The surface that the binder covers combines β-strand residues, the helices beside them and a stretch rich in alanine and valine near the amino terminus. It belongs to a stress-response A/B barrel domain-containing protein from Acetobacter orientalis, and the design set against it is a minibinder of 76 residues in four helices.

The target sequence is: MGLVAVMAGMGGAMPLAYAAPATPAHGAARPAATVVLSKSAQAVRQEALQVGAARFTAPDYKPGVVEHIVLFQFKPTATPAQRQEVTKRFMALAQQARRADGTLVIKSLEAGPQKSGEGADLGLDYGYVVRFASAGDRNYYVGRPIVHEAGQYDPAHDAFKAFAAPYLANVVVFDFTPTP

The starting design is: DEEERELIDDLRGILRNYPVTPEARAAVEEVIRTVERAGRGEATPLEVNMAANKALRLLEDPGATSALFKLFFDEI

Predicted starting complex, target first:
Amino acid sequence: MGLVAVMAGMGGAMPLAYAAPATPAHGAARPAATVVLSKSAQAVRQEALQVGAARFTAPDYKPGVVEHIVLFQFKPTATPAQRQEVTKRFMALAQQARRADGTLVIKSLEAGPQKSGEGADLGLDYGYVVRFASAGDRNYYVGRPIVHEAGQYDPAHDAFKAFAAPYLANVVVFDFTPTP
Amino acid sequence: DEEERELIDDLRGILRNYPVTPEARAAVEEVIRTVERAGRGEATPLEVNMAANKALRLLEDPGATSALFKLFFDEI
């Protein structure tokens, strides 16, 4: 469900409306069907509905480190240059993912190619570890499909997802707050 | 329910709107069946995710890949 979720070549400040190819309002980011979500994912979606987007994404919402681990397998047809560009744009989010007032959302971001020899890699080629200072920062960054309200999620990350998607054959995401 | 129906319609849209190989078509159809089973309590979210992941790997068209990604993998 994600998303389908919804941005642009023609300048402009965005309403967007998206715009654009209006295909269909179903294309707007909308809630995922709960029958396809893990219990953990359902709980996060329920939390967003309960507190509302503004609170859910606020920088002081549930302070404390959140580690956001993203593992990609690239399509075999993605060239080395395309794979490098995906990582380049992902790493650029460290400076581009910002709130409307310009403050940074990502506390730190590291990445690297798969180096495990244990045979438990599931074909995953590249890993990224994104650290946030609060759940609100993680929630603002992740944005759609959980947060749909314009202005309440990071447009740079949203654009990155659209760029990267056609090169990906597998994606795993694992979020946690380190235990004391 | 309505969200499940919309998801299935979007999956069928991938089959209508993009070129897909017979193998990729079968994989997307399996996602649809697995979502339907999950709506009846007969499949788990993990089973849906695994079916979606297989379809994602088998789609060759960039537009189809992006469309499926958006439905199931859009939290990166």

All structures and outcomes here are computed predictions, and none has been measured at the bench. Each round is compared with the working design, the best one so far. Swapped residues are always the binder's, and the partners they touch are the target's.

Round 1 changes glutamate 3 to threonine and leucine 59 to aspartate. Glu3, in the first helix, rests on target Ala33, while Leu59, in a loop, hydrogen-bonds through its backbone to Lys75. The variant ranks lower and is set aside. Both contacts survive, but the binder shifts, moving its Pro45 from target Ser38 toward Val35. These contacts do not clearly explain the decline.

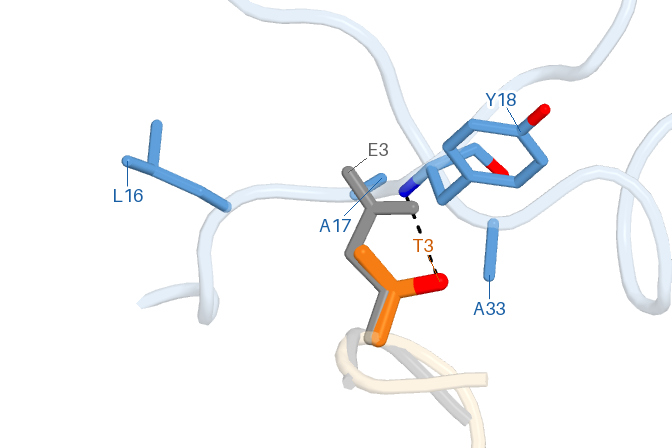
Glutamate 3 to threonine near target Ala33, with the old side chain gray, the new one orange and target residues blue. Throughout, dashed lines are the polar contacts of just the one model drawn; only those that persist from model to model count as bonds in the text.

Round 2 swaps threonine 65 to alanine and lysine 70 to arginine, both in the fourth helix. Thr65 lies against target Lys75 and Pro166, and Lys70 sits near the similarly charged Arg144. Computed binding goes down sharply. The pose moves, Ala65 only grazes Lys75, and Arg70 finds no lasting partner. Lost threonine packing is a plausible cause, though neither swap is tested alone.

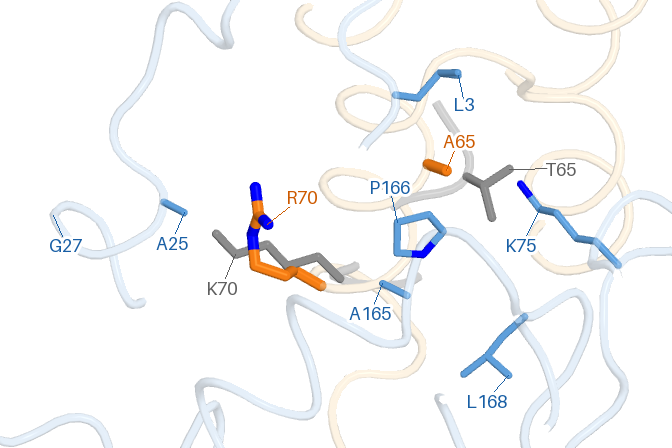
Threonine 65 to alanine and lysine 70 to arginine, with target Lys75, Ala165 and Pro166.

Round 3 changes lysine 70 to valine and glutamate 75 to aspartate. Lys70 neighbors target Arg144, while Glu75, in the binder's tail, forms a salt bridge with Arg45 and leans on Pro145. The pair ranks higher and enters the working design. Val70 has no stable contact, and Asp75 merely brushes His68, Val142 and Val173. Relief of repulsion from Arg144 may outweigh the lost salt bridge.

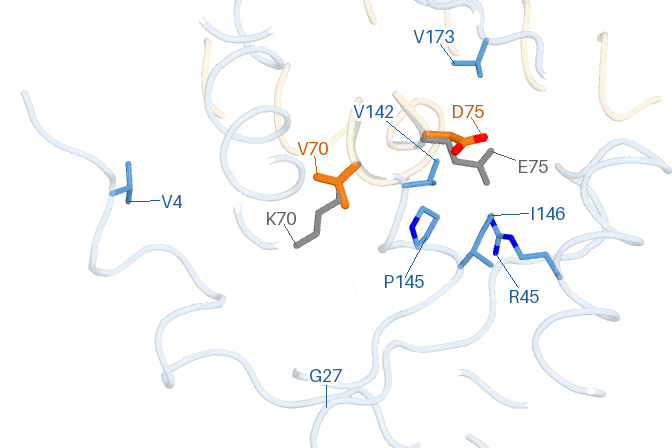
Lysine 70 to valine and glutamate 75 to aspartate, with target Arg45, Val142, Pro145 and Val173.

In round 4 the swaps are arginine 57 to lysine and valine 70 to phenylalanine. Arg57, in the third helix, touches target Ala169, whereas Val70 is unengaged. Computed binding goes up, and both are kept. Lys57 meets Ala169 and Asn170, and Phe70 reaches Lys161 and Ala162, although binder Asp74 loses its salt bridge to Lys161. The aromatic ring probably covers surface that valine is too short to reach.

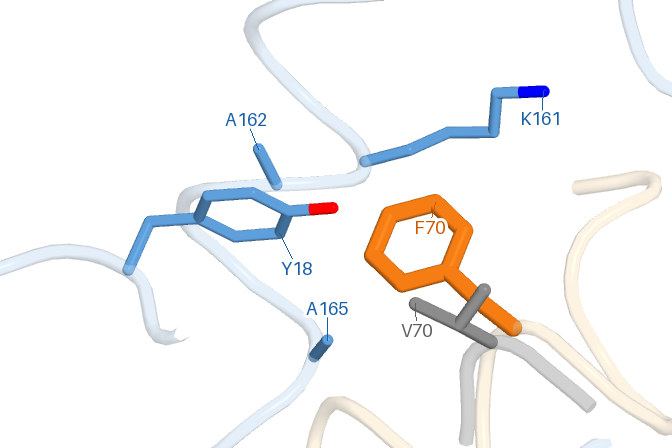
Valine 70 to phenylalanine, with target Tyr18, Lys161, Ala162 and Ala165.

Round 5 takes glutamate 6 to arginine and asparagine 53 to arginine. Glu6, in the first helix, has a salt bridge with target Arg30; Asn53, in the third, hydrogen-bonds to Asn170 and the backbone of Ala169. The result ranks higher and becomes the working design. Arg53 bonds to Asn170 and the backbone of Val171, while Arg6 stays against Arg30 despite their matching charges. A long hydrogen-bond donor may suit this strand well enough to offset that repulsion.

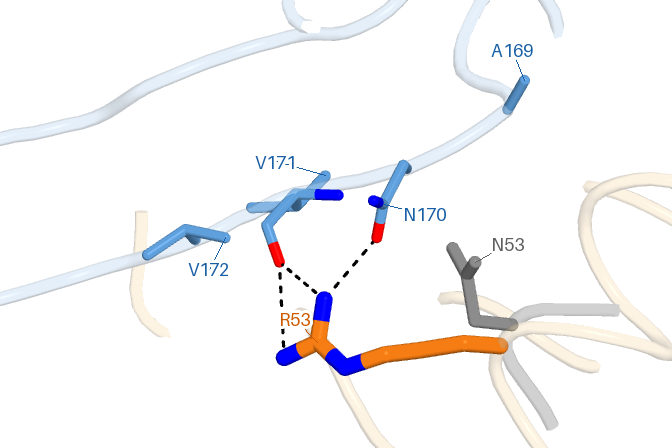
Asparagine 53 to arginine beside the target strand from Ala169 to Val172.

Round 6 pairs leucine 56 to glutamate with phenylalanine 69 to valine. Leu56, in the third helix, covers target Ala169 and bonds through its backbone to Lys75. Phe69, in the fourth, nestles against Ala165, Leu168 and Val171. This variant ranks far lower, and its position on the target cannot be reliably predicted. Adding a charge and removing a ring probably spoils the fit to this nonpolar patch.

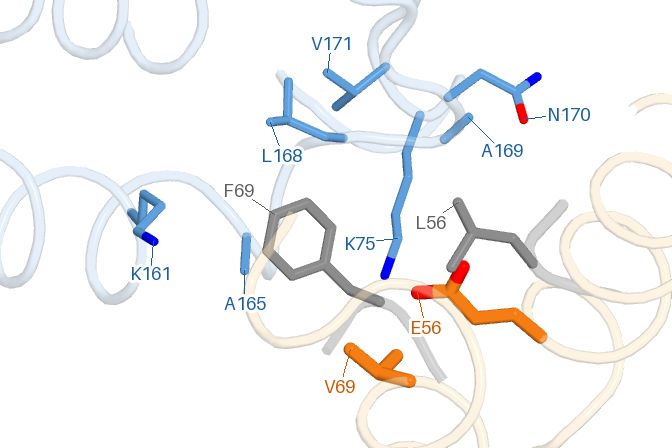
Leucine 56 to glutamate and phenylalanine 69 to valine, with target Lys75, Ala165, Leu168, Ala169 and Val171.

Round 7 changes arginine 53 to glutamate and proline 62 to phenylalanine. Arg53 bonds to target Asn170 and Val171, and Pro62, early in the fourth helix, skims Pro166. Computed binding goes down steeply, leaving no dependable pose to inspect. Glutamate cannot donate a hydrogen bond to a backbone carbonyl as arginine can, which may matter, but replacing the proline could also disturb the helix.

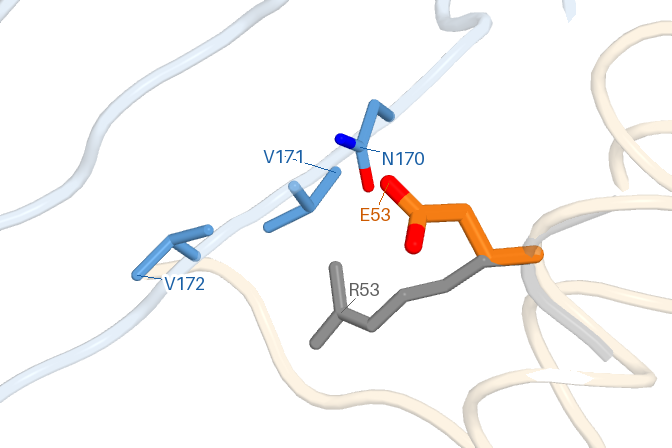
Arginine 53 to glutamate, overlaid on the earlier pose, with target Asn170, Val171 and Val172.

Leucine 7 to isoleucine and phenylalanine 72 to leucine make up round 8. Leu7, in the first helix, lightly touches target Ala33 and Val36, and binder Phe72, in the fourth, presses on Val36. The design ranks much lower. Ile7 settles on Ala33, but Leu72 has no persistent contact, and binder Ile76 loses its backbone bond to His68. Leucine may be too short to replace the ring.

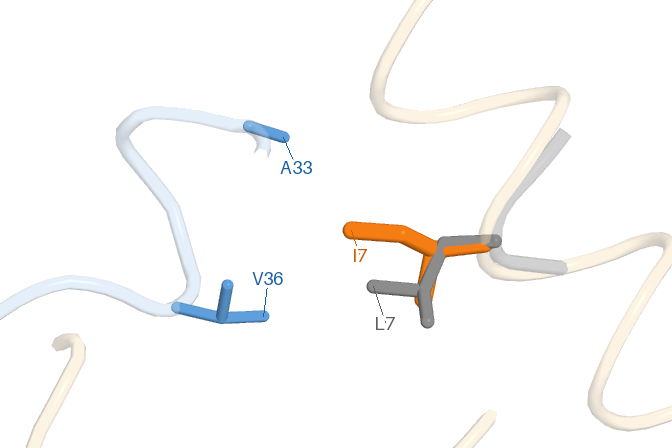
Leucine 7 to isoleucine, with target Ala33 and Val36.

Round 9 swaps glutamate 4 to aspartate and arginine 6 to lysine in the first helix. Glu4 grazes target Ala33 and Val35, and Arg6 lies against Arg30. Computed binding holds about level, so the working design stands. Asp4 rests on Val35, while Lys6 remains near Arg30 without packing against it. Both swaps preserve charge, which may explain the tolerance.

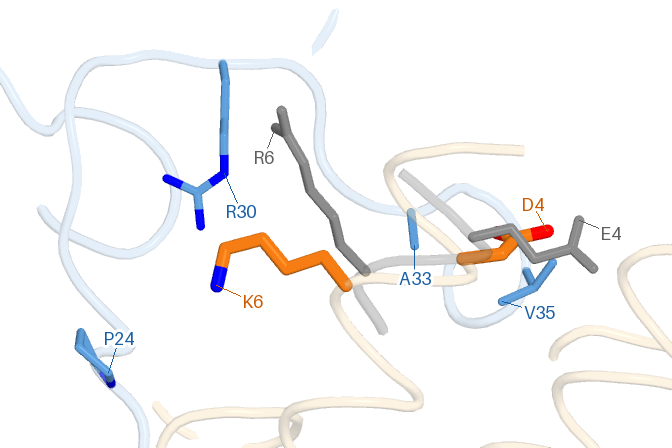
Glutamate 4 to aspartate and arginine 6 to lysine, with target Arg30, Ala33 and Val35.

Round 10 changes serine 66 to arginine and aspartate 75 to arginine. Ser66, in the fourth helix, has faint contact with target Ala165 and Pro166, as Asp75 does with His68, Val142, Pro145 and Val173. The ranking is far lower. Arg66 lies on Ala165 and Pro166 and bonds to the backbone of Ala162, while Arg75 makes only glancing contacts, including one with Arg45. Binder Asp74 trades its backbone bond to Lys161 for a salt bridge. A positive charge near Arg45 may unsettle the tail.

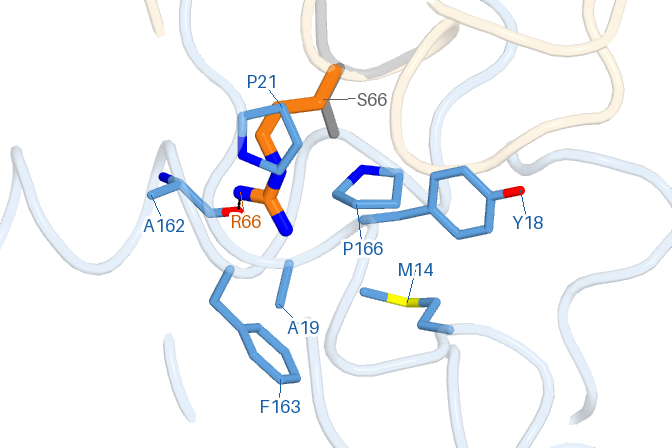
Serine 66 to arginine, with target Tyr18, Ala162, Phe163 and Pro166.

Round 11 combines aspartate 10 to glycine with phenylalanine 72 to valine. Asp10, in the first helix, just reaches target Arg30, and Phe72 sits on Val36. Computed binding goes down by a wide margin. Gly10 has no regular partner, Val72 scarcely meets Val36, and binder Ile76 loses its hold on His68 and Phe160. As in round 8, a smaller residue at 72 may loosen the tail, though glycine could also weaken its own helix.

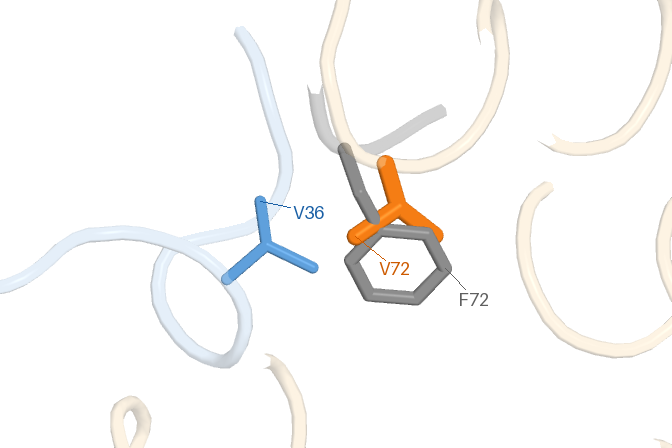
Phenylalanine 72 to valine beside target Val36.

Round 12 takes valine 48 to leucine and glycine 63 to aspartate. Val48, in the third helix, contacts target Val36, and Gly63, in the fourth, brushes Ala22. The pair ranks lower. Leu48 spans Val35 and Val36, Asp63 holds no contact, and binder Ile76 slips off Phe160. Extra bulk might alter how the binder sits, but the added charge cannot be excluded.

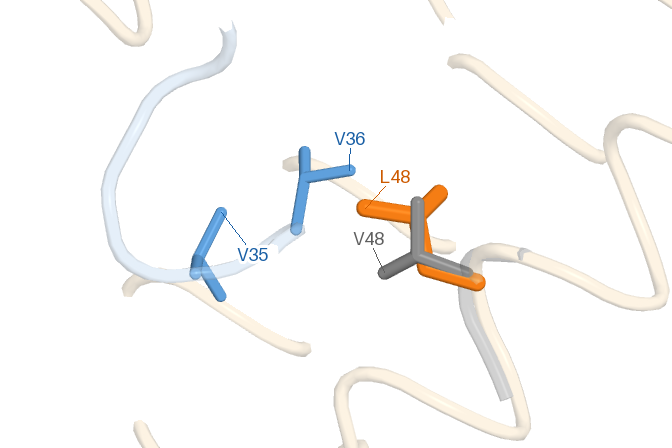
Valine 48 to leucine, with target Val35 and Val36.

In round 13 the third helix carries asparagine 49 to glutamine and lysine 57 to arginine. Asn49 has no consistent partner, while Lys57 touches target Ala169 and Asn170. The rank is essentially unchanged, and neither swap is kept. Gln49 gains a hydrogen bond to the backbone of Val36, but Arg57 only skims Lys75 and Ala169. The effects may cancel, or both may be small.

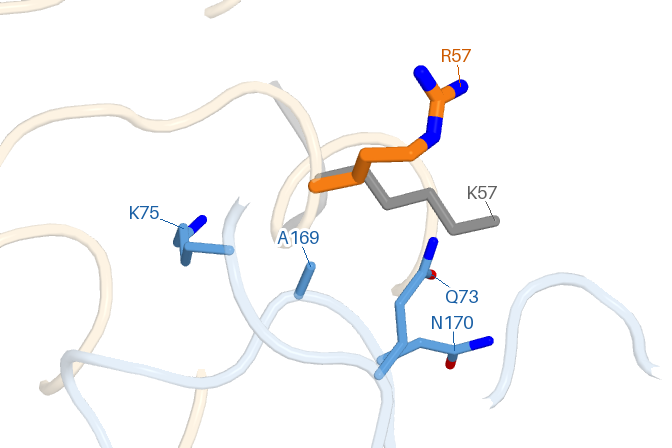
Lysine 57 to arginine, with target Gln73, Lys75, Ala169 and Asn170.

Round 14 changes glycine 39 to glutamine and arginine 53 to leucine. Gly39, in the second helix, grazes target Val35, and Arg53 bonds to Asn170 and Val171. Computed binding goes down. Gln39 remains marginal, and Leu53 lies against Asn170 with neither hydrogen bond. Together with rounds 5 and 7, this suggests that the strand favors a donor over nonpolar bulk here.

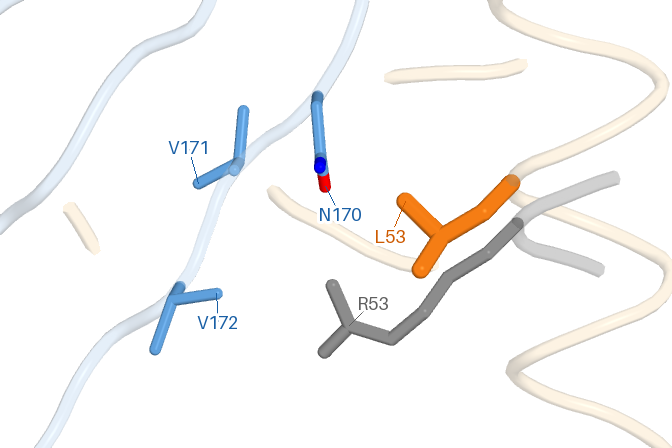
Arginine 53 to leucine, with target Asn170, Val171 and Val172.

Round 15 swaps glutamate 4 to asparagine and phenylalanine 73 to leucine. Glu4 is in slight contact with target Ala33 and Val35, and Phe73, in the tail, covers Val171. This design ranks lower. Asn4 rests on Val35, Leu73 hardly reaches Val171, and binder Ile76 exchanges Phe160 for Val171. The smaller side chain may let the tail rearrange, although the swaps are not separated.

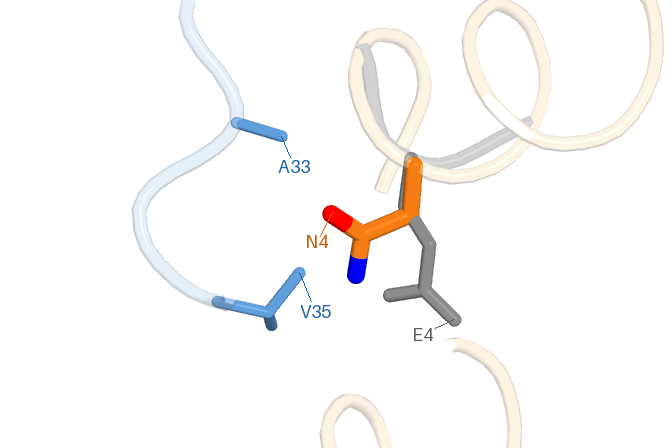
Glutamate 4 to asparagine, with target Ala33 and Val35.

Round 16 joins glutamate 3 to aspartate with lysine 57 to arginine. Glu3 lies on target Ala33, and Lys57 on Ala169 and Asn170. Computed binding stays much the same, and the working design is retained. Asp3 moves to Ala32, Arg57 brushes Lys75 and Ala169, and binder Arg6 leaves Arg30. These contacts appear to carry little net weight.

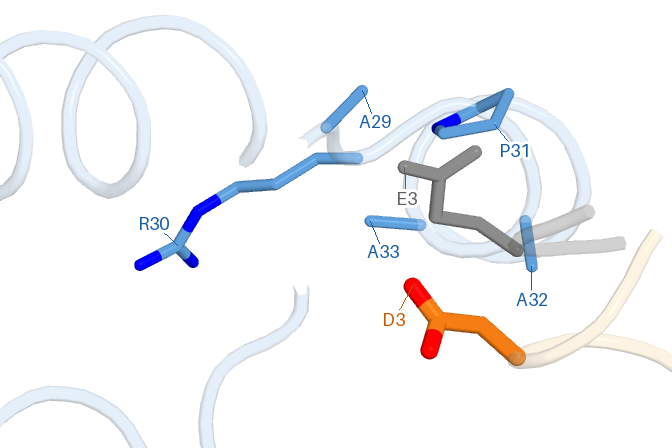
Glutamate 3 to aspartate, with the target loop from Ala29 to Ala33.

The best design overall is the one from round 5, which ranks far higher than the start and has a confidently predicted interface. It carries glutamate 6 to arginine, asparagine 53 to arginine, arginine 57 to lysine, lysine 70 to phenylalanine and glutamate 75 to aspartate.

Its sequence is: DEEERRLIDDLRGILRNYPVTPEARAAVEEVIRTVERAGRGEATPLEVNMAARKALKLLEDPGATSALFFLFFDDI

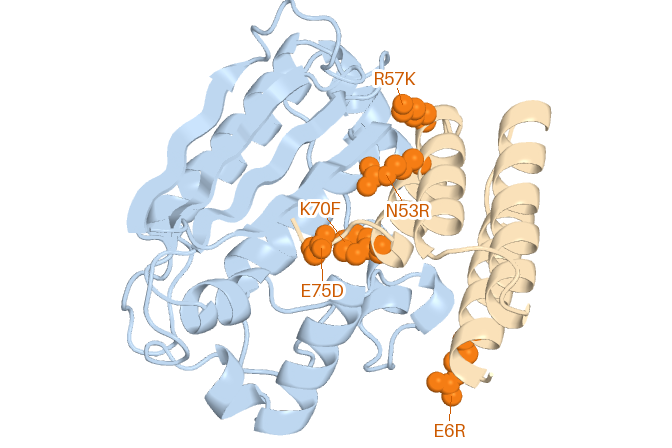
The whole final complex, with the target pale blue, the binder pale orange and side chains that differ from the start as orange spheres.

Against this target, the predictions favor a binder with an aromatic face: Phe69 on target Ala165, Leu168 and Val171, Phe70 on Lys161 and Ala162, Phe72 on Val36, and Phe73 on Val171. They also favor a long hydrogen-bond donor at binder position 53, along with the packing of binder Val48, Leu56 and Thr65. The terminal Ile76 appears to be an anchor, lying against the target's Val70, Phe72, Phe160 and Lys161 while its backbone bonds to His68 and His157. Charge-preserving swaps at binder positions 3, 4, 6 and 57 seem tolerated.

Because the swaps come in pairs, each preference remains an inference. On that footing, the predictions argue against shrinking the binder's rings at 69, 72 and 73, trimming Thr65, placing an acid at 53 or 56, and putting a positive charge at 70 or 75. They favor keeping the tail seated over adding contacts elsewhere at its expense.